# Mutating a minibinder against the OCT domain of rice OBGC1

The target is the OCT domain of the probable chloroplastic GTP-binding protein OBGC1 from Oryza sativa subsp. japonica.

Target sequence: ERRAPMNEFEIFHDKGTNTWNVVGAGIERFVQMTNWQYSESLKRFQHALEACGVNKTLIKRGVKEGDTVVVGEMEMVWTD

Starting binder sequence: GFKLPPGWQYSFIKTQELKAKYGDAYYDPKAQKMLNKYRIKLRKLVKTASSEEIMKFIDDFIIKFDKLLKKLYKKLKKENQ

In silico complex, binder last:
Amino acid sequence: ERRAPMNEFEIFHDKGTNTWNVVGAGIERFVQMTNWQYSESLKRFQHALEACGVNKTLIKRGVKEGDTVVVGEMEMVWTD
Amino acid sequence: GFKLPPGWQYSFIKTQELKAKYGDAYYDPKAQKMLNKYRIKLRKLVKTASSEEIMKFIDDFIIKFDKLLKKLYKKLKKENQ
């Protein structure tokens, strides 16, 4: 069966809470399959997000320092 | 780039441990509503609270969430038997 690639994602901005929701089946699968007990897992995930275009898209959409970014079930904060 | 505020990695790890423990019960609408409300409160709390207050809030939630998931898990096992 076909598995969705990580670069097929959508971003939804909730202006009321300054929250960005990054949604994609490939990204969610990556989050679900990752063992987050390893310290390197977060860095690897962040590099994967940048490589698949998430960072660039957030910047184009106007993300600001301190905004919450939710990717799968992982919540992070944007920093310039 | 991305960063994790104090306690957020801990929160994620603990909730994912419960997800693994309770399987499909984690996705029950009641469990998801509780989890969503928790996440909203945590996002606000990290802006004003001390690290100690944040960790206490997380630990208290995990206790409650575990109890709810346990009940939902037992219900699912009975329905499947």

Every structure here is a computed model of binder and target, so all outcomes are predictions rather than measurements.

## F12R

Q: What happens when F12, in the binder's first helix, becomes arginine?

A: The variant ranks far lower. Phenylalanine rests against target W36, E73 and M74, whereas the arginine variant cannot be placed reliably. A charged group probably suits this largely nonpolar patch poorly. The starting design remains the parent sequence, the basis for further mutation.

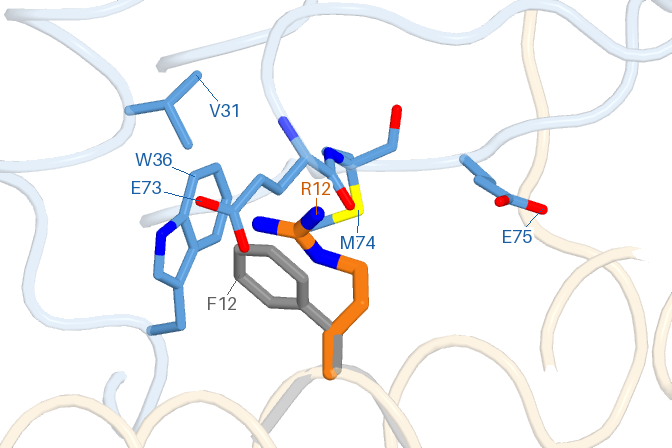
F12R overlaid on the parent's pose near target W36, E73 and M74, with the old side chain gray, the new one orange and target residues blue. Dashes in these pictures mark polar contacts in a single prediction; the text goes by what most predictions agree on, which may be fewer bonds.

## K3A

Q: How does K3A, in the binder's opening strand, fare?

A: The ranking is essentially unchanged, and K3 stays. Alanine gives up packing against target V77 and T79, and binder L4 loses target M74. The backbone hydrogen bond to V77 survives, suggesting that strand pairing matters more here than the side chain.

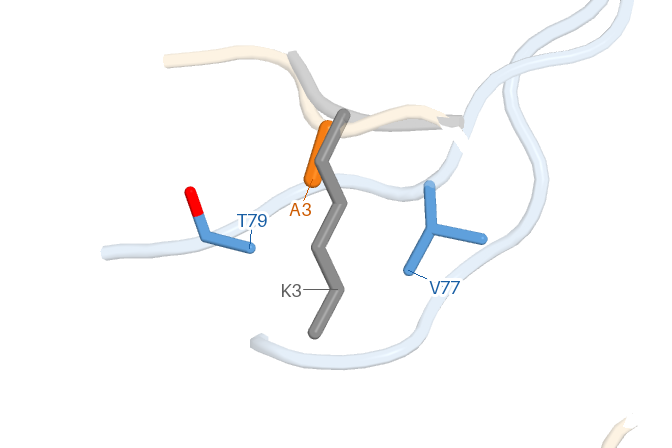
K3A beside target V77 and T79.

## K3R/F12L/Y26H

Q: What comes of combining K3R in the strand, F12L in the first helix and Y26H in a loop?

A: The combination is expected to hurt and is dropped. Binder R3 loses target T79, while L12 and H26 both lose target E73. Binder Q16 and K19 also let go of E73, although R39 gains packing there. Disruption around this glutamate may explain the result, but no single mutation can be blamed.

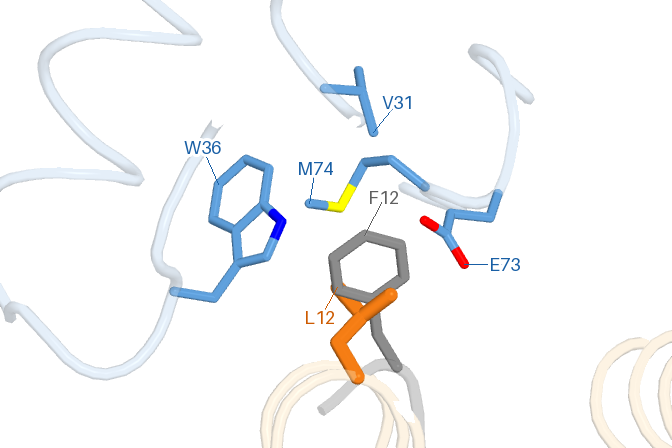
F12L among target V31, W36, E73 and M74.

## R43T

Q: How does threonine compare with R43 in the binder's second helix?

A: It gives a poorer predicted binder, so R43 stays. Arginine forms a salt bridge with target E75, which a short, neutral threonine cannot reproduce. That is a plausible cause, though the variant's placement is uncertain.

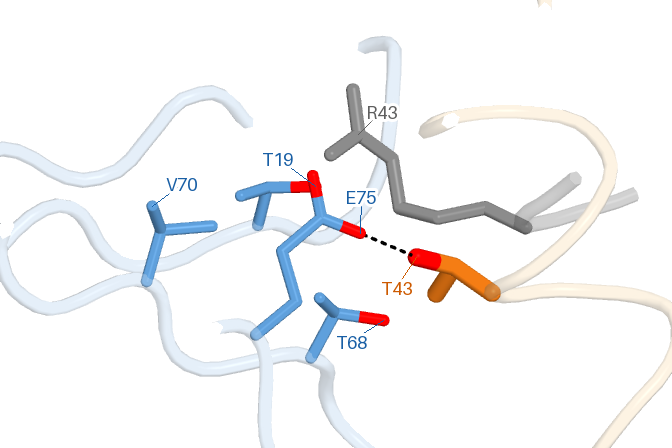
R43T near target T19, T68, V70 and E75.

## F12A

Q: What if binder F12 is trimmed to alanine?

A: F12A is predicted to destabilize the complex and is set aside. No dependable pose emerges, but a methyl group presumably cannot cover target W36, E73 and M74 as the ring does.

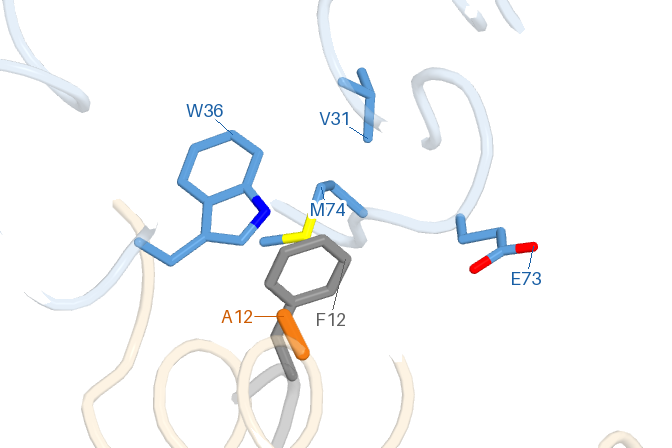
F12A facing target V31, W36, E73 and M74.

## F12Y/E17L/R39E

Q: How do F12Y and E17L in the first helix fare with R39E in the second?

A: The variant is far inferior by the score and is discarded. In the parent, binder F12 touches target W36 and M74, E17 hydrogen-bonds to target Q37, and R39 pairs with target E73 and E75. The new contacts are uncertain. Charge repulsion from binder E39 is plausible, but cannot be separated from the other changes.

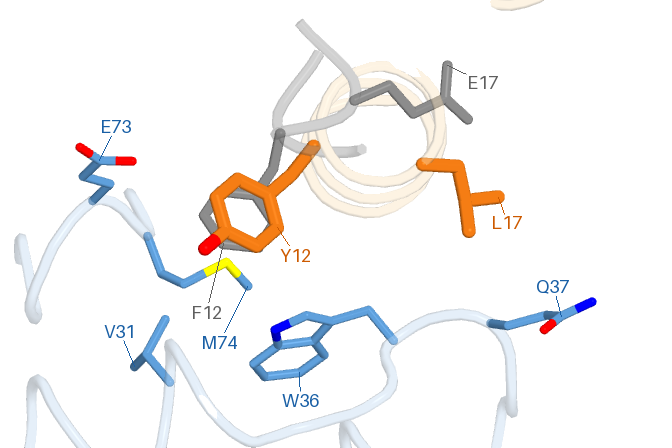
F12Y and E17L near target W36, Q37, E73 and M74.

## S51K

Q: What does S51K do in the binder's third helix?

A: It ranks higher and becomes the parent sequence. Neither serine nor lysine makes lasting contact with the target, so the contacts do not explain the gain.

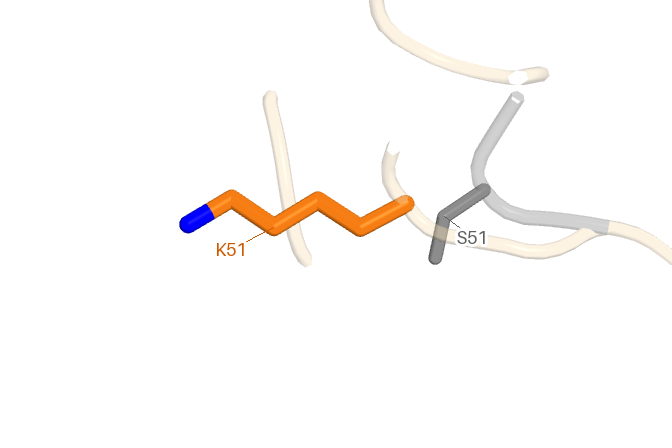
S51K, with no target residue near enough to draw.

## G1S

Q: What follows when G1, at the start of the binder's strand, becomes serine?

A: G1S is expected to hurt, and glycine stays. Serine preserves the backbone pairing with target T79 and adds a hydrogen bond to that residue's backbone. These contacts leave the decline unexplained: an extra bond does not guarantee a better prediction.

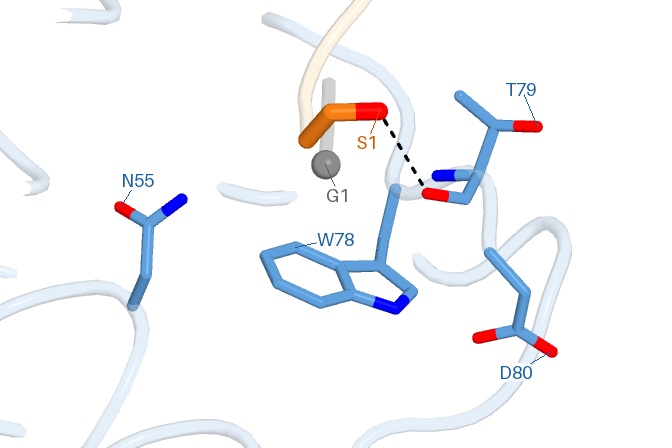
G1S beside target N55, W78, T79 and D80.

## W8L

Q: How does leucine compare with W8 in the binder's first helix?

A: W8L yields a better predicted binder and is carried forward. Tryptophan lies against target E75 and V77, while leucine touches only E75, and binder F2 gains a backbone hydrogen bond to target Q46. The smaller nonpolar side chain may let the nearby strand settle more comfortably.

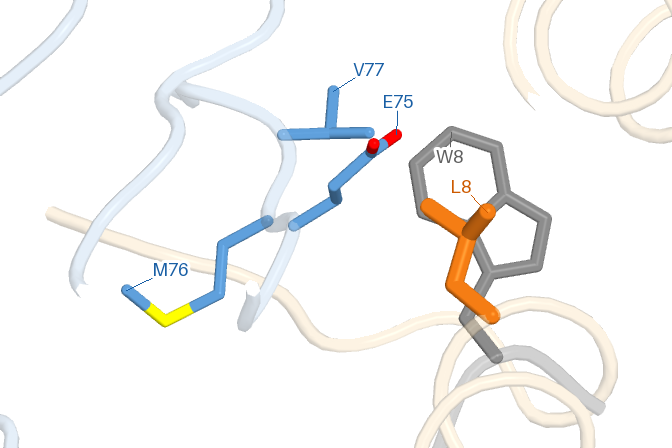
W8L next to target E75, M76 and V77.

## F12M

Q: What is the effect of methionine in place of binder F12?

A: The variant ranks much lower, so F12 stays. Methionine still reaches target W36, E73 and M74, but binder Q16 loses its hydrogen bond to E73. Hydrophobicity alone seems insufficient, and the flat, rigid ring may fit better than a flexible chain.

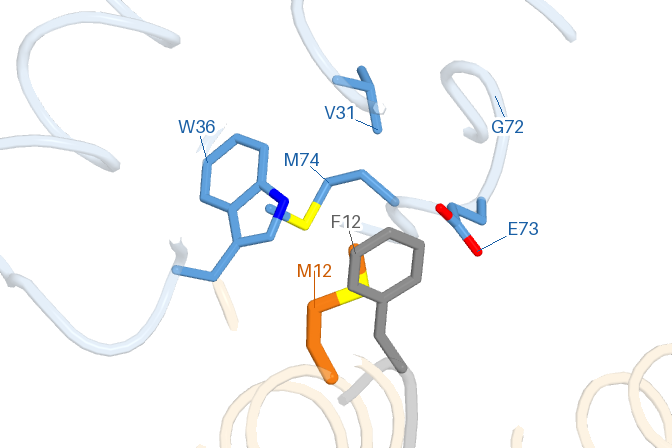
F12M among target V31, W36, E73 and M74.

## L4V/A20K/I40L

Q: What happens with L4V in the loop after the strand, A20K in the first helix and I40L in the second?

A: Together they are predicted to stabilize the complex, and all enter the parent sequence. Binder V4 keeps leucine's contacts with target L42, M74 and M76. Binder K20 has no persistent partner, and L40 only grazes target T17. Elsewhere, binder R43 gains a hydrogen bond to target T19, while F2 loses its bond to target Q46. The credit cannot be assigned to any one mutation.

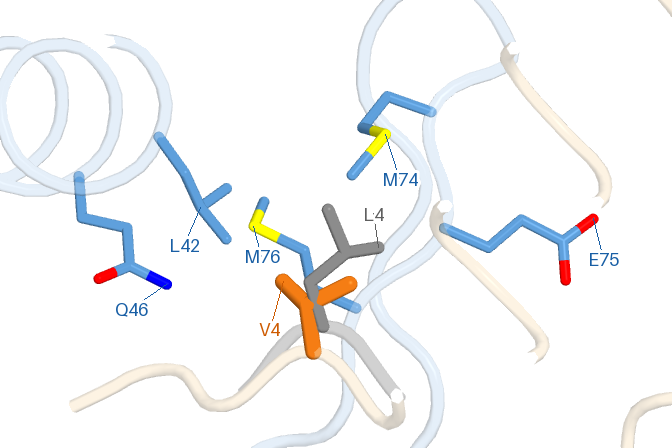
L4V near target L42, Q46, M74 and M76.

## V4I

Q: What if the binder's new V4 becomes isoleucine?

A: V4I is superior by the score and is kept. Isoleucine retains target L42, M74 and M76 and also reaches Q46. Binder F2 recovers its bond to Q46, while binder Q9 and F12 gain packing against target L42 and V31, respectively. The extra carbon probably fills this hydrophobic site more completely.

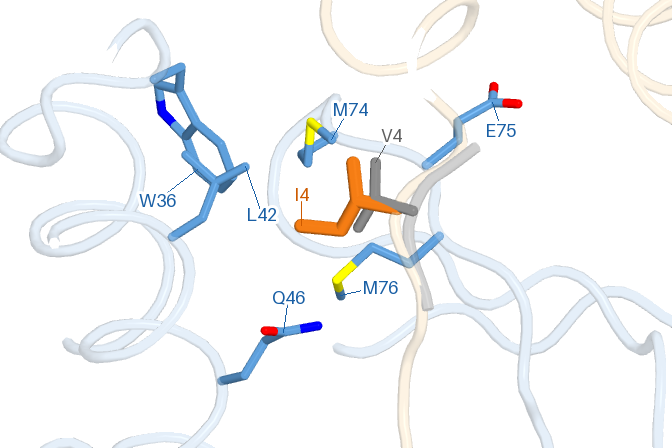
V4I among target L42, Q46, M74 and M76.

## I4Y/P5K/R39Q

Q: How do the loop mutations I4Y and P5K fare alongside R39Q in the second helix?

A: They are expected to hurt considerably and are not adopted. Binder Y4 keeps target L42 but loses Q46, M74 and M76. Binder K5 touches target V77 as proline does, and Q39 forfeits the salt bridge to target E73. Both poorer packing and lost charge pairing could contribute.

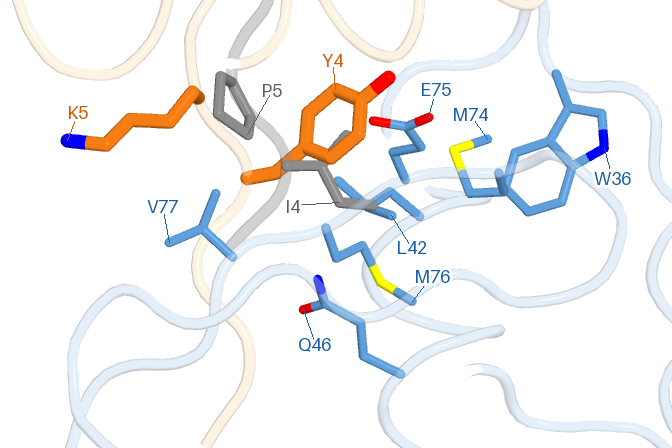
I4Y and P5K near target L42, Q46, M74, M76 and V77.

## K19H

Q: What does K19H do in the binder's first helix?

A: It ranks lower, and lysine stays. The salt bridge to target E73 disappears, with no stable contact replacing it. Histidine is shorter and mostly neutral, so it probably lacks the reach and charge this site favors.

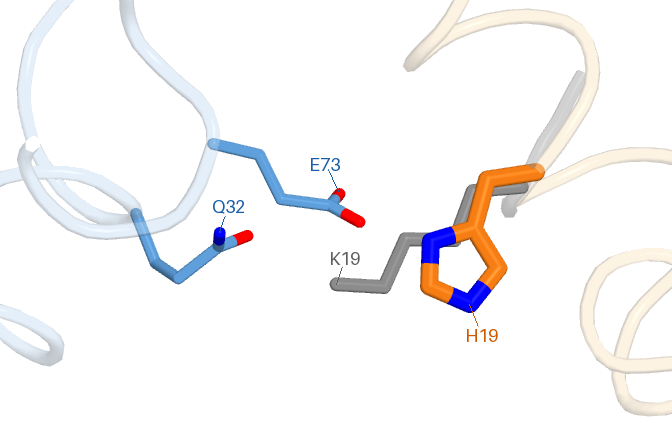
K19H near target Q32 and E73.

## F2W/L8I/F12W

Q: What results from F2W in the strand with L8I and F12W in the first helix?

A: This is a much poorer predicted binder, and the parent sequence stands. Binder W2 keeps phenylalanine's partners, including target L49, L58, V69, M76 and W78, and adds V54 and a hydrogen bond to N55. Binder I8 still touches target E75, and W12 adds target Q32. However, binder I4 trades target L42 and Q46 for W36. The larger rings may displace neighboring packing, though no mutation is isolated.

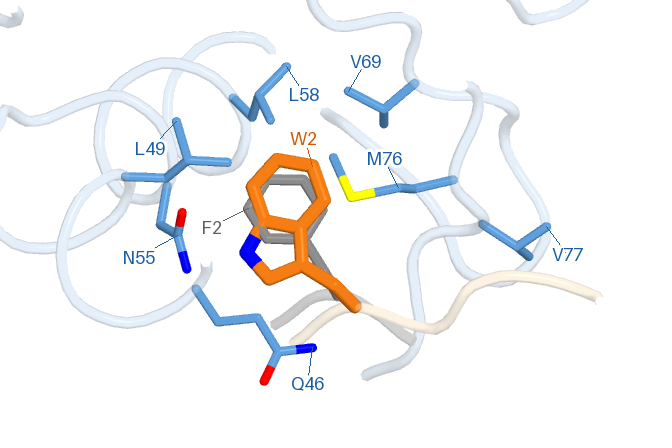
F2W among target Q46, L49, N55, L58, V69 and M76.

## Q9I

Q: How does isoleucine compare with Q9 in the binder's first helix?

A: The two rank about equally, and Q9 stays. Isoleucine keeps target L42 and replaces a hydrogen bond to the backbone of target W36 with packing against that residue. Binder I4 loses target L42 and M74, and I13 loses target Q37, so gains and losses may cancel.

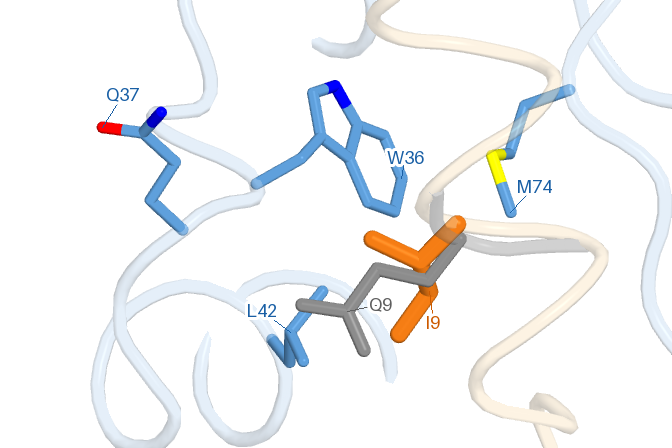
Q9I beside target W36, Q37, L42 and M74.

## I63K

Q: What happens with I63K in the binder's third helix?

A: Predicted binding is about the same, and the mutation is not kept. Neither side chain engages the target consistently, which fits the neutral result.

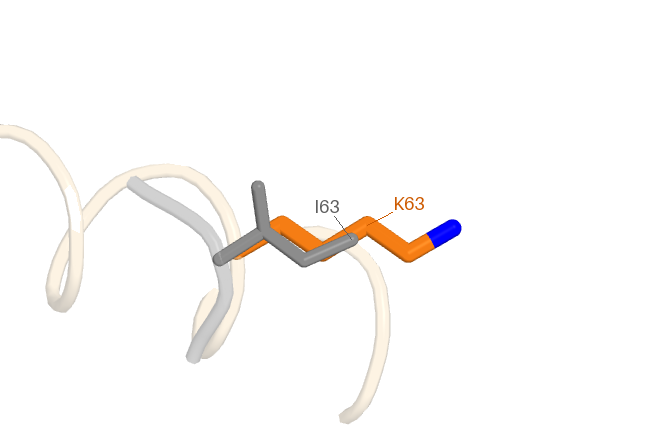
I63K, with no target residue within drawing range.

## L8R

Q: What if L8, in the binder's first helix, becomes arginine?

A: L8R is predicted to destabilize the complex strongly, so leucine stays. Arginine maintains the packing against target E75 and even adds a salt bridge to it. The contacts do not account for the drop, though stripping water from the charged group might cost more than the bridge returns.

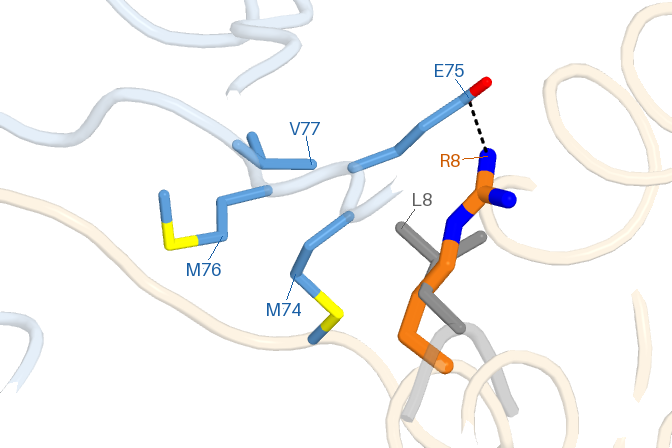
L8R beside target M74, E75, M76 and V77.

## F12I

Q: How does isoleucine fare in place of binder F12?

A: F12I is far inferior by the score and is dropped. Isoleucine holds target W36 and M74 but loses V31 and E73. Binder I4 also loses target Q46, and Q9 loses target L42. A branched chain apparently cannot reproduce the ring's broad fit.

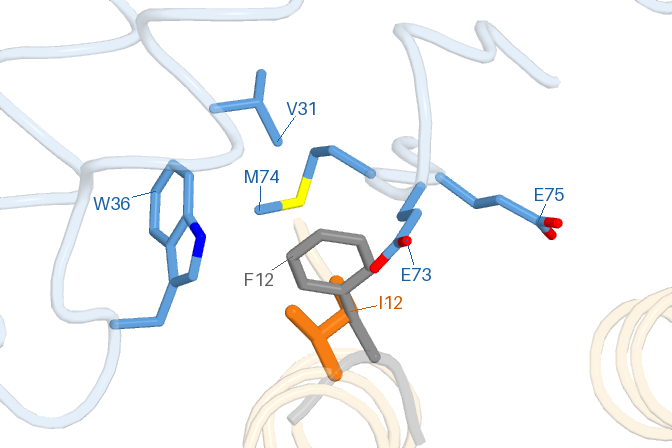
F12I facing target V31, W36, E73 and M74.

## The final design and what the target wants

The best design is the V4I variant, which ranks far above the start. Relative to the starting binder, it carries L4I/W8L/A20K/I40L/S51K.

Final sequence: GFKIPPGLQYSFIKTQELKKKYGDAYYDPKAQKMLNKYRLKLRKLVKTASKEEIMKFIDDFIIKFDKLLKKLYKKLKKENQ

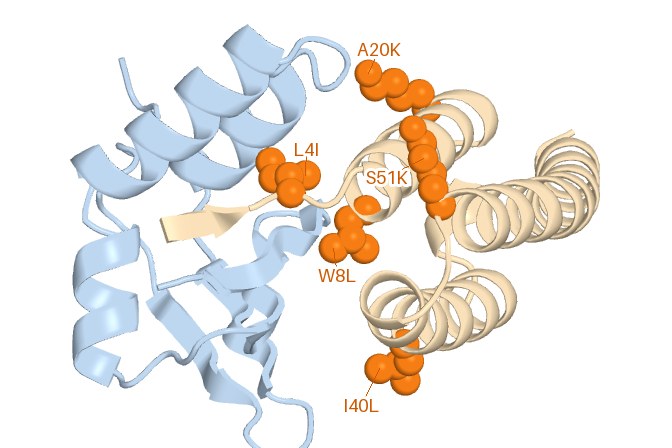
The final complex, with the target pale blue, the binder pale orange and side chains that differ from the start as orange spheres.

The predictions favor a binder strand that pairs its backbone with target V77 and T79. Glycine is preferred to serine at binder position 1, position 3 tolerates alanine, and F2 sits against target L49, L58, V69, M76 and W78.

They also favor nonpolar side chains of particular shapes: isoleucine at binder position 4 against target L42, M74 and M76, leucine at 8, and phenylalanine at 12 against target V31, W36 and M74. Around the target's acidic E73 and E75, they favor long, positive side chains. Single mutations support binder K19 and R43, while the case for R39 and the hydrogen-bonding Q16 and Y26 rests on modelled contacts and combined variants.

By these predictions, a design should avoid replacing binder F12, putting arginine at position 8, or removing the positive charges at 19 and 43. Larger aromatic side chains at 2 and 4 are also suspect, although they appear only in combinations.